# Minibinder variants against an Agromyces transcriptional regulator

The target is a winged helix-turn-helix transcriptional regulator from Agromyces, possibly a single domain of it.

Target sequence: MRLLMVLSHRGPSSVGDLAAAVGVDQPRASRLVQAAVDAGYVRREVDPNDARRSILVITDAGRTALSAVLDHRRASIERALSDFSADDRAAFARLLTRFAEAWGRTHG

Starting binder sequence: DAYFELFIDIMEILLMLGEQVKKEGKEEVFQEVVESWRKIAAKAEKAGRKIGDEPEVEELDREFQELEQ

Here is the predicted structure of the unmutated complex.
């Protein structure tokens, strides 16, 4: 999930760049990349700026899989909010804002 | 990390609430949501955590900025 998000957001990237972005060491990043390649969500290409290196590119299947997960998550949130009145959504937004600020202060 | 994932979920809910309250004409509430995001982002950057280091946070920041426009 995060690997596909990084590629979708930043475009073609090296394994080292992906490791840094995802927050894992390079061996773990390489295993995640290989799993994504095996699933058809990522492909390897030669770096156009350095033929000795490879870059990783999200495939159309990878974009579709990422979009499906994101759409499902947003649809679930939207359904939960649809039972609220406009006034209740505003009240919830204010209370959740206060919670998020406190959460960020404590956990960082 | 469970704390990070919960934080991202909370921020996404706030983004969707912000979008809806703005559409419903509650501009003051919308501005409070945006201001909260800015405070959180500023504190993270001050603590040495850049928004751009976390793709989910960077995407949320972009979406919040789009809602302002």
């Amino acid at each position: 999930m995060r690997l596909l998000m990084v590629l979708s957001h930043r475009g073609p990237s090296s394994v080292g760049d992906l490791a840094a972005a995802v927050g894992v060491d390079q061996p773990r990043a390489s295993r995640l990349v290989q799993a994504a390649v095996d699933a058809g969500y990522v492909r390897r290409e030669v770096d156009p700026n350095d033929a000795r290196r490879s870059i990783l590119v999200i495939t159309d299947a990878g974009r579709t899989a990422l979009s499906a997960v994101l759409d499902h998550r947003r649809a679930s949130i939207e359904r939960a909010l649809s039972d609220f009145s406009a006034d209740d959504r505003a009240a919830f937004a204010r209370l959740l804002t206060r919670f998020a600020e406190a959460w960020g202060r404590t956990h960082g | 990390d469970a704390y990070f994932e919960l934080f991202i979920d909370i921020m996404e809910i706030l983004l969707m609430l912000g979008e809806q309250v703005k559409k419903e004409g509650k501009e003051e509430v919308f501005q409070e949501v945006v201001e909260s995001w800015r405070k959180i982002a500023a504190k993270a950057e001050k603590a040495g955590r850049k928004i751009g280091d976390e793709p989910e946070v960077e995407e949320l920041d972009r979406e919040f900025q789009e809602l302002e426009q």

All structures and binding outcomes here are computed predictions, with no experiment behind them.

## 1. D1S

Binder Asp1, in the N-terminal loop, has no consistent target contact. Variant D1S shows a predicted gain in affinity over the start and becomes the current lead. Ser1 has no steady partner either. Elsewhere, binder Leu14 meets target Ala93 and the backbone of binder Asp53 hydrogen-bonds to target Arg10, while binder Glu58 loses its hydrogen bond to target His9. No local contact explains the gain.

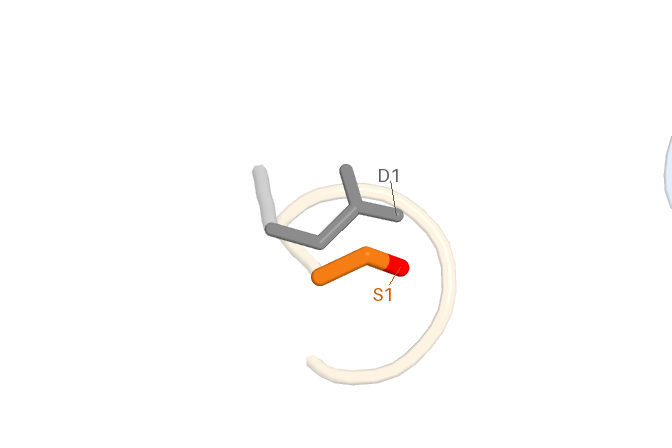
D1S, with the old side chain gray and the new one orange; target residues, blue in close-ups, are too distant to appear here. Dashes in these pictures mark polar contacts in a single prediction; a bond that most other predictions lack is treated as absent in the text.

## 2. V21I+V29K+I40V

Binder Val21, on helix 1, touches target Arg89 and Ala90. On binder helix 2, Val29 touches target Ala90 and Arg94, and Ile40 grazes target Ala100. With V21I+V29K+I40V, predicted binding comes out stronger than for the current lead, and all three carry forward.

Ile21 contacts target Ala86 and Arg89, and Val40 meets target Thr97. Lys29 lies against target Ala86 and Ala90 and forms a salt bridge with target Asp87. That charge pair may help, but no substitution can be credited individually.

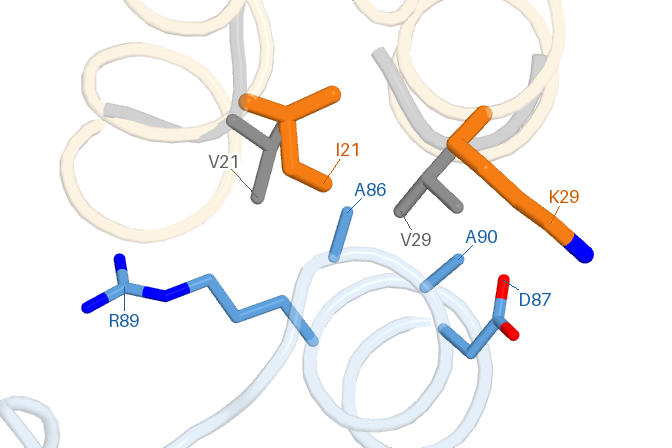
V29K and V21I beside target Ala86, Asp87, Arg89 and Ala90, with the old binder overlaid on the new pose.

## 3. D53E

Binder Asp53, on helix 3, forms a salt bridge with target Arg10. The predicted consequence of D53E is greatly weakened binding, so the current lead stays. The variant cannot be placed reliably on the target. Glutamate keeps the charge and adds just one methylene, and the contacts do not explain so large an effect.

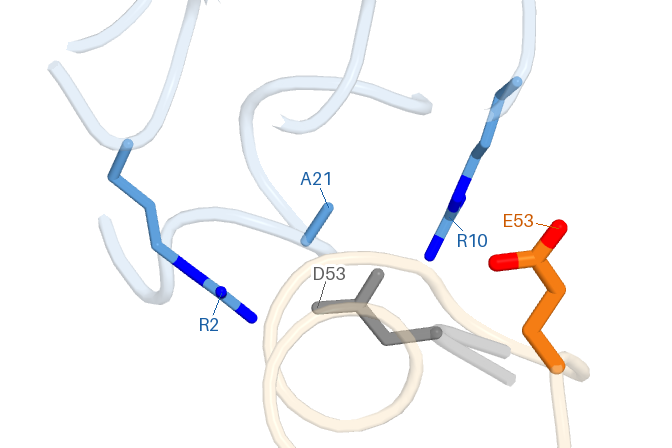
D53E overlaid on the earlier pose, near target Arg2, Arg10 and Ala21.

## 4. K26V

Binder Lys26, in the loop after helix 1, rests against target Ala86. The computed binding call for K26V is a large loss, and the substitution is dropped. No dependable bound arrangement emerges. Short, branched valine may fail to reach the target or may suit the loop's shape poorly.

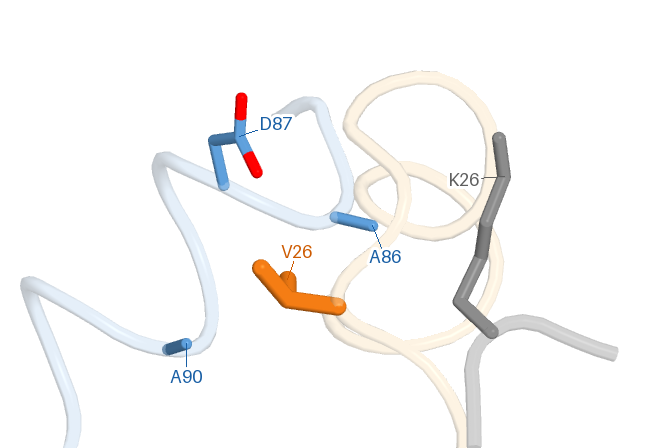
K26V overlaid on the earlier pose, near target Ala86, Asp87 and Ala90.

## 5. M16F

Binder Met16, on helix 1, lies against target Arg74, Ile77 and Glu78, and its backbone hydrogen-bonds to target Arg89. If we introduce M16F, we see much looser predicted binding, so methionine stays.

Phe16 keeps target Ile77 and Glu78 and reaches Leu81, but loses Arg74 and the backbone bond. Binder Glu12 also loses its salt bridge to target Arg74. A rigid ring probably fits here less well than a flexible chain.

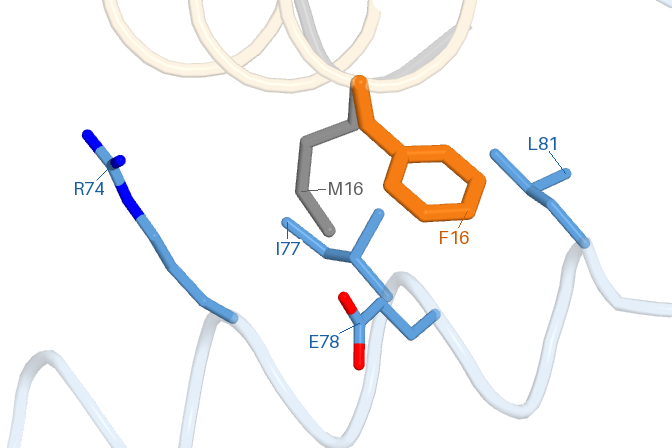
M16F beside target Arg74, Ile77, Glu78 and Leu81.

## 6. L17M+D53E+E68I

Binder Leu17, on helix 1, nestles among target Leu81, Arg89, Phe92 and Ala93. On binder helix 3, Asp53 pairs with target Arg10, and Glu68 has no regular target partner. Variant L17M+D53E+E68I shows a large loss in predicted affinity and is set aside.

Its position on the target is uncertain. D53E was very damaging alone and could account for this, so the other substitutions cannot be judged here.

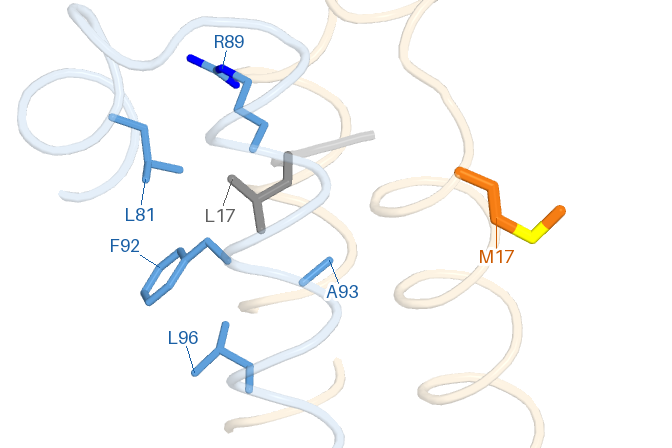
L17M overlaid on the earlier pose, among target Leu81, Arg89, Phe92, Ala93 and Leu96.

## 7. D53M

Binder Asp53 still has its salt bridge to target Arg10. With D53M, modelled binding comes out stronger, and this design becomes the current lead.

Met53 gives up the charge pair and lies against target Val6 and Arg10. Nonpolar contact with the valine and the arginine's hydrocarbon stem plausibly outweighs the lost bridge.

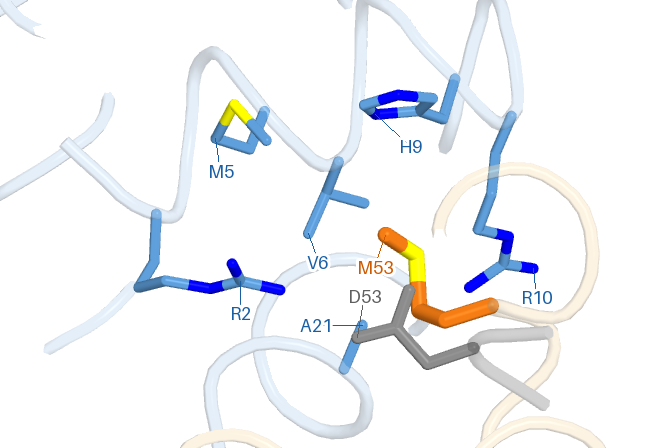
D53M with target Val6, Arg10 and their neighbours.

## 8. L17Y

Binder Leu17 occupies the pocket formed by target Leu81, Arg89, Phe92 and Ala93. The computed consequence of L17Y is severely weakened binding, and leucine is kept. No trustworthy complex results. Tyrosine's ring and hydroxyl are probably too bulky or too polar for this largely hydrophobic site.

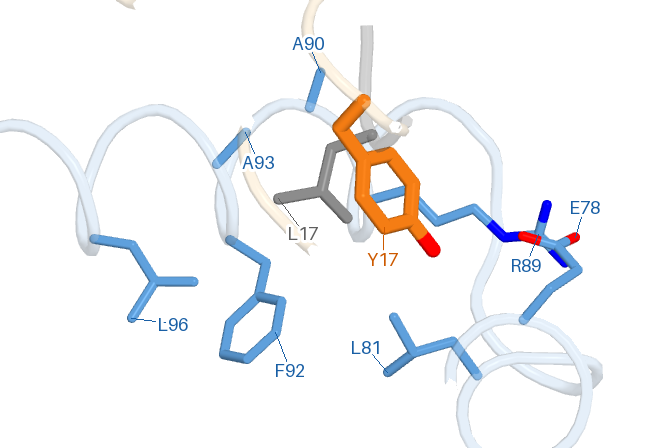
L17Y among target residues including Leu81, Arg89, Phe92 and Ala93.

## 9. F7Y

Binder Phe7, early in helix 1, contacts target Ala100 and Trp103. The predicted binding call for F7Y is essentially no change, and the current lead stands.

Tyr7 keeps Ala100 but loses Trp103, while binder Tyr3 and Val40 lose target Gly104 and Ala100, respectively. The hydroxyl seems tolerated without adding anything useful.

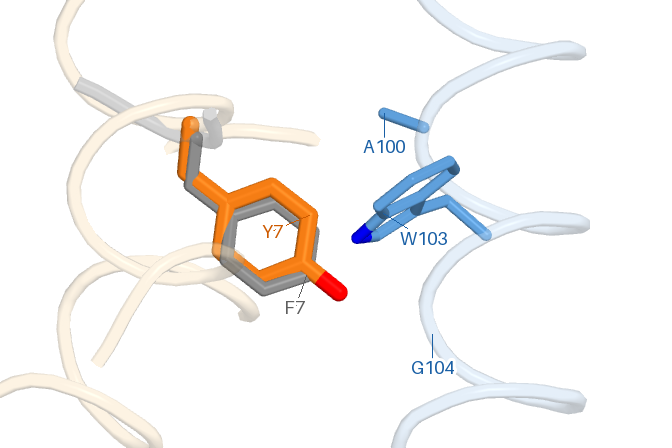
F7Y beside target Ala100, Trp103 and Gly104.

## 10. L6W+L15Q+L17E

On binder helix 1, Leu6 touches target Phe99 and Trp103, Leu15 brushes target Arg74, and Leu17 fills the pocket by target Phe92. If we introduce L6W+L15Q+L17E, we see far looser modelled binding, and none is kept.

The binder finds no reliable placement. Burying glutamate's charge in a nonpolar pocket is a likely cost, though the other substitutions may contribute.

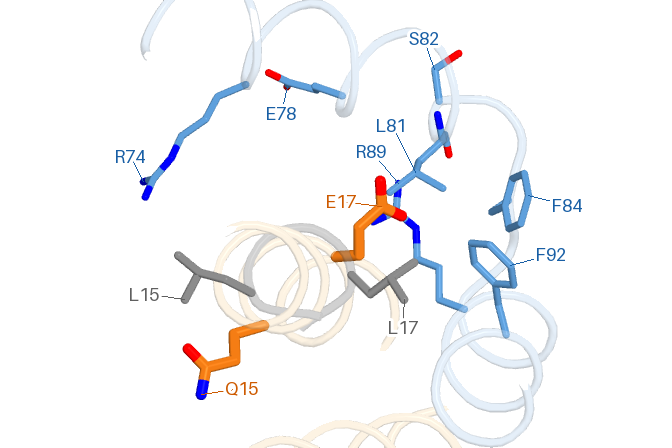
L17E and L15Q overlaid on the earlier pose, near target Arg74, Leu81, Arg89 and Phe92.

## 11. E5M+F7M+M16Y

On binder helix 1, Glu5 forms a salt bridge with target Arg2, Phe7 touches target Ala100 and Trp103, and Met16 touches target Arg74, Ile77 and Glu78. Variant E5M+F7M+M16Y shows a steep loss in computed affinity and is dropped.

Met5 touches Arg2 without the charge pair, Met7 keeps only Ala100, and Tyr16 trades target Arg74 for Leu81. That shift echoes M16F and suggests the ring is again a problem, although it is not isolated here.

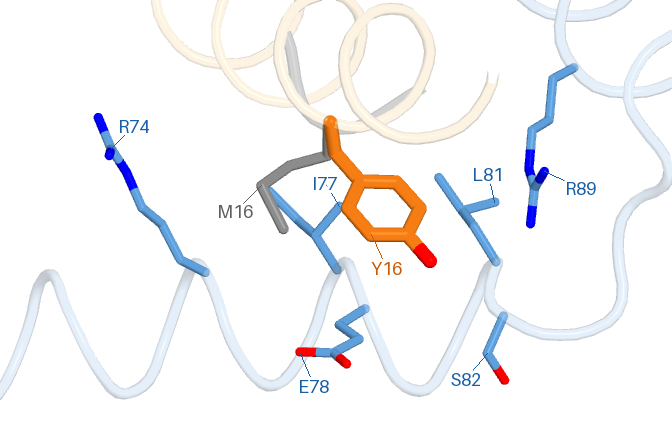
M16Y beside target Arg74, Ile77, Glu78, Leu81, Ser82 and Arg89.

## 12. L6N+K26V+K39H

Binder Leu6 leans on target Phe99 and Trp103, binder Lys26 on target Ala86, and binder Lys39, in helix 2, on target Thr97. With L6N+K26V+K39H, predicted binding comes out far weaker than for the current lead, which stays.

The bound geometry is unresolved. K26V alone could explain the loss, and polar asparagine against two aromatic rings may add to it.

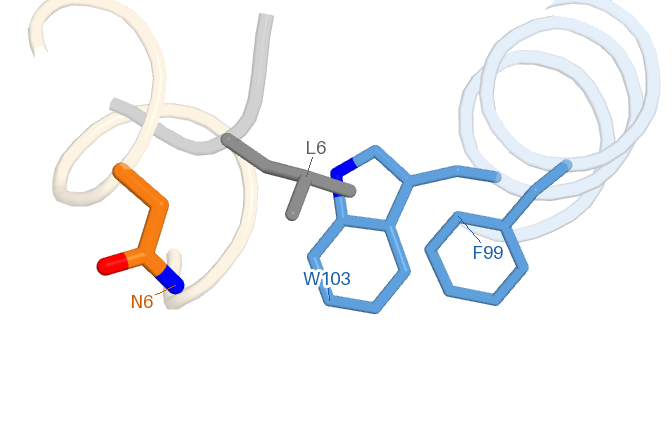
L6N overlaid on the earlier pose, beside target Phe99 and Trp103.

## 13. M53R

Binder Met53 contacts target Val6 and Arg10. The modelled consequence of M53R is roughly preserved binding, and methionine is retained.

Arg53 keeps Val6, touches target Ala21 and hydrogen-bonds to its backbone. These contacts may offset losses elsewhere, including the bridge from binder Glu5 to target Arg2. Both methionine and arginine reach Val6, which may matter more than pairing with Arg10.

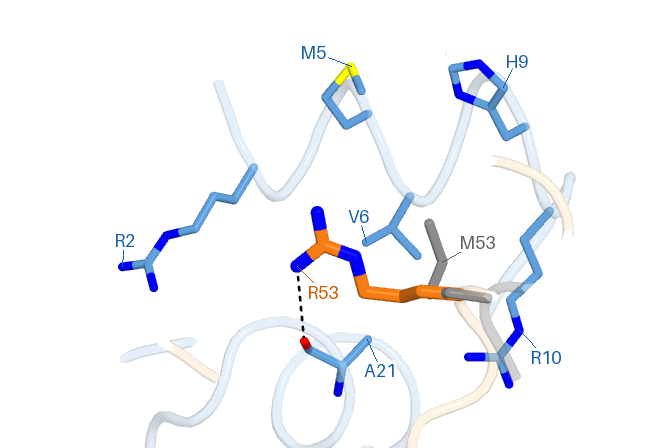
M53R with target Val6, Arg10, Ala21 and their neighbours.

## 14. E5K+L17K+M53G

Binder Glu5 pairs with target Arg2, binder Leu17 sits by target Leu81 and Phe92, and binder Met53 covers target Val6 and Arg10. The predicted binding call for E5K+L17K+M53G is a large loss, leaving the current lead in place.

No credible docking emerges. Each substitution could hurt: Lys5 may repel Arg2, Lys17 brings charge to a hydrophobic pocket, and Gly53 removes a contacting side chain.

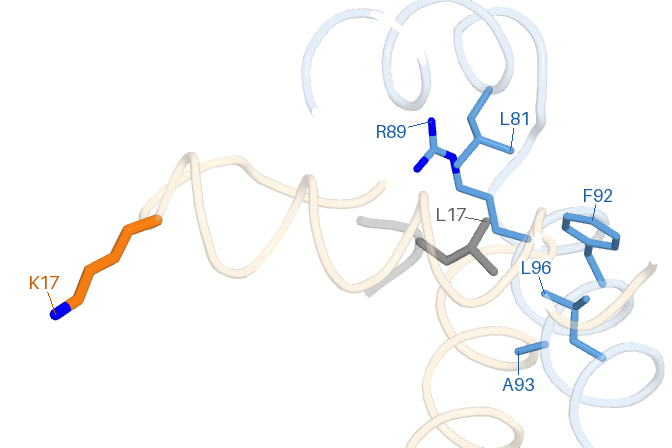
L17K overlaid on the earlier pose, among target Leu81, Arg89, Phe92, Ala93 and Leu96.

## 15. I21W

Binder Ile21, late in helix 1, touches target Ala86 and Arg89. If we introduce I21W, we see much looser computed binding, so isoleucine stays.

Trp21 has the same partners, but distant contacts change: binder Tyr3 loses target Gly104 and binder Phe7 loses target Trp103, while binder Lys39 gains target Glu101. The bulky indole may shift how the whole binder sits.

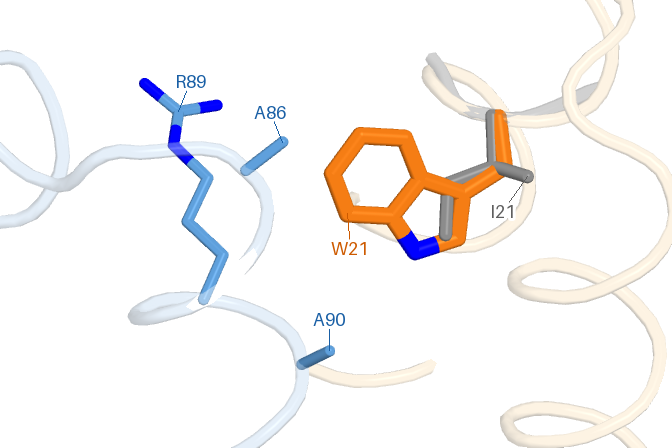
I21W beside target Ala86, Arg89 and Ala90, with the old binder overlaid on the new pose.

## 16. L17M

Binder Leu17 contacts target Leu81, Arg89, Phe92 and Ala93. Variant L17M shows about the same predicted affinity, and the current lead is unchanged.

Met17 keeps all those partners, although binder Met16 loses its backbone hydrogen bond to target Arg89. The pocket apparently accepts a nonpolar chain of similar size, making L17M an unlikely cause of the loss in design 6.

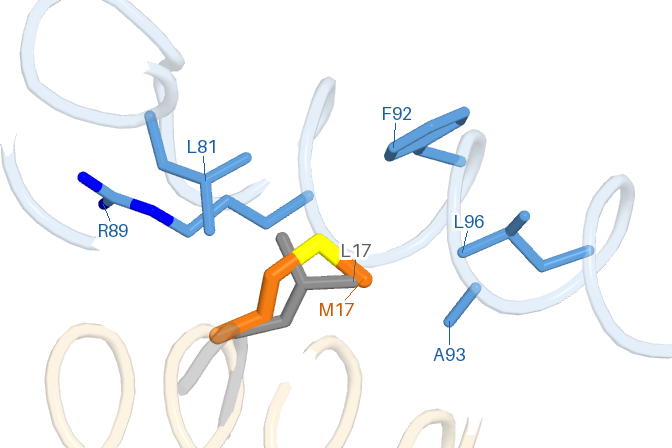
L17M among target Leu81, Arg89, Phe92, Ala93 and Leu96.

## 17. V33W

Binder Val33, on helix 2, only skims target Ala90 and Ala93. With V33W, modelled binding comes out much weaker than for the current lead, and valine stays.

Trp33 makes just a glancing contact with Ala93, while binder Ile21 and Glu32 lose target Ala86 and Ala90, respectively. The large ring probably displaces its neighbours without finding a cavity to fill.

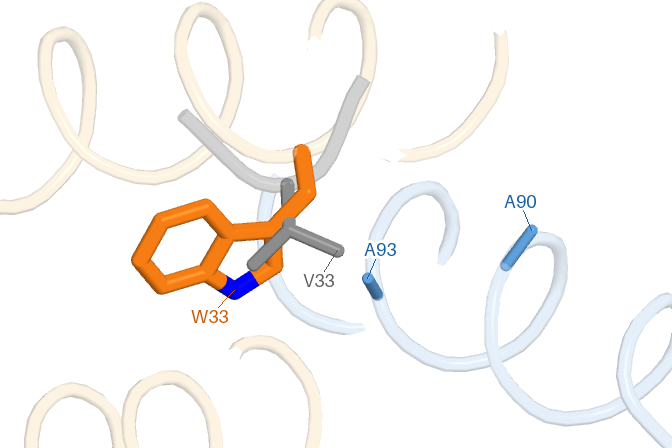
V33W beside target Ala90 and Ala93.

## 18. I13V

Binder Ile13, midway along helix 1, touches target Ile77 and Leu96. The predicted consequence of I13V is largely preserved binding, and the current lead stands.

Val13 reaches both residues, though binder Ile10 loses target Leu96. The smaller branched side chain seems sufficient for this patch.

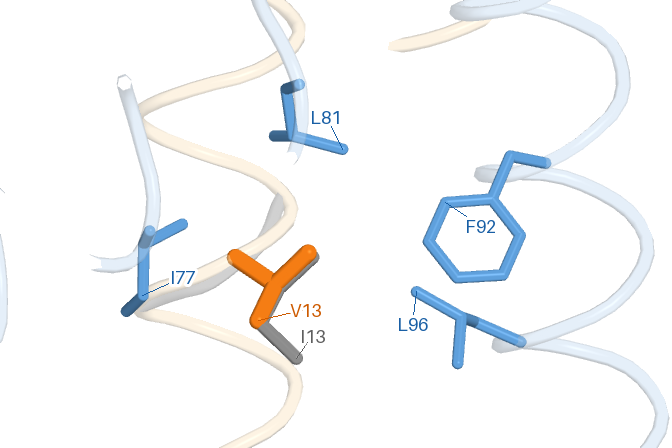
I13V beside target Ile77, Leu81, Phe92 and Leu96.

## 19. F7L+M16Y+M53E

Binder Phe7 contacts target Ala100 and Trp103, binder Met16 contacts target Arg74, Ile77 and Glu78, and binder Met53 contacts target Val6 and Arg10. The computed binding call for F7L+M16Y+M53E is a large loss, and none carries forward.

Leu7 only grazes Ala100, Tyr16 again exchanges target Arg74 for Leu81, and Glu53 bridges to Arg10 but leaves Val6. A ring at 16 and glutamate at 53 each fared badly alone, so both are plausible causes.

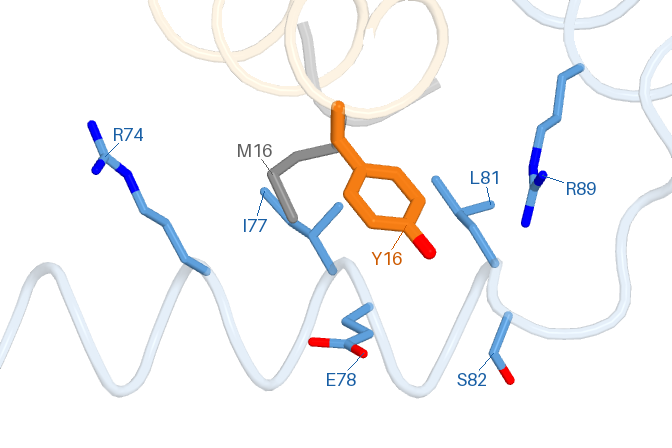
M16Y with target Arg74, Ile77, Glu78, Leu81, Ser82 and Arg89.

## The resulting binder and the target's preferences

The best design overall is design 7, carrying D1S+V21I+V29K+I40V+D53M. It is predicted to bind far better than the start, and its interface is modelled with confidence.

Final binder sequence: SAYFELFIDIMEILLMLGEQIKKEGKEEKFQEVVESWRKVAAKAEKAGRKIGMEPEVEELDREFQELEQ

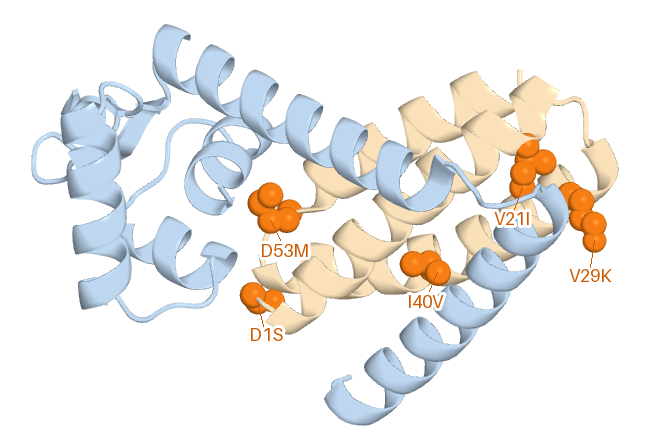
The whole final complex, with the target pale blue, the binder pale orange and the side chains that differ from the start as orange spheres.

The predictions favor a hydrophobic face on binder helix 1, where Tyr3, Leu6, Phe7, Ile10, Ile13, Met16 and Leu17 cover a target surface that includes Ile77, Leu81, Phe92, Leu96, Phe99 and Trp103. Binder position 17 suits leucine or methionine, and 16 prefers flexible methionine to a ring. Position 13 accepts isoleucine or valine, and 7 phenylalanine or tyrosine.

Around that face, the favored design matches charges: binder Glu5 and Glu56 with target Arg2, binder Asp9, Glu12 and Glu63 with the target's Arg73 and Arg74 patch, and binder Lys29 with target Asp87. At binder position 53, however, methionine or arginine reaching target Val6 does better than an acid. Serine is favored at binder position 1, where the final model shows backbone hydrogen bonds to target Ala21 and Val22. Binder Ile21, Lys29 and Val40 are supported only as a group.

The predictions argue against aromatic rings at binder positions 16 and 17, tryptophan at 21 or 33, valine in place of Lys26, and glutamate at 53. Charge at 17 also looks unfavorable, though it appears only alongside other substitutions.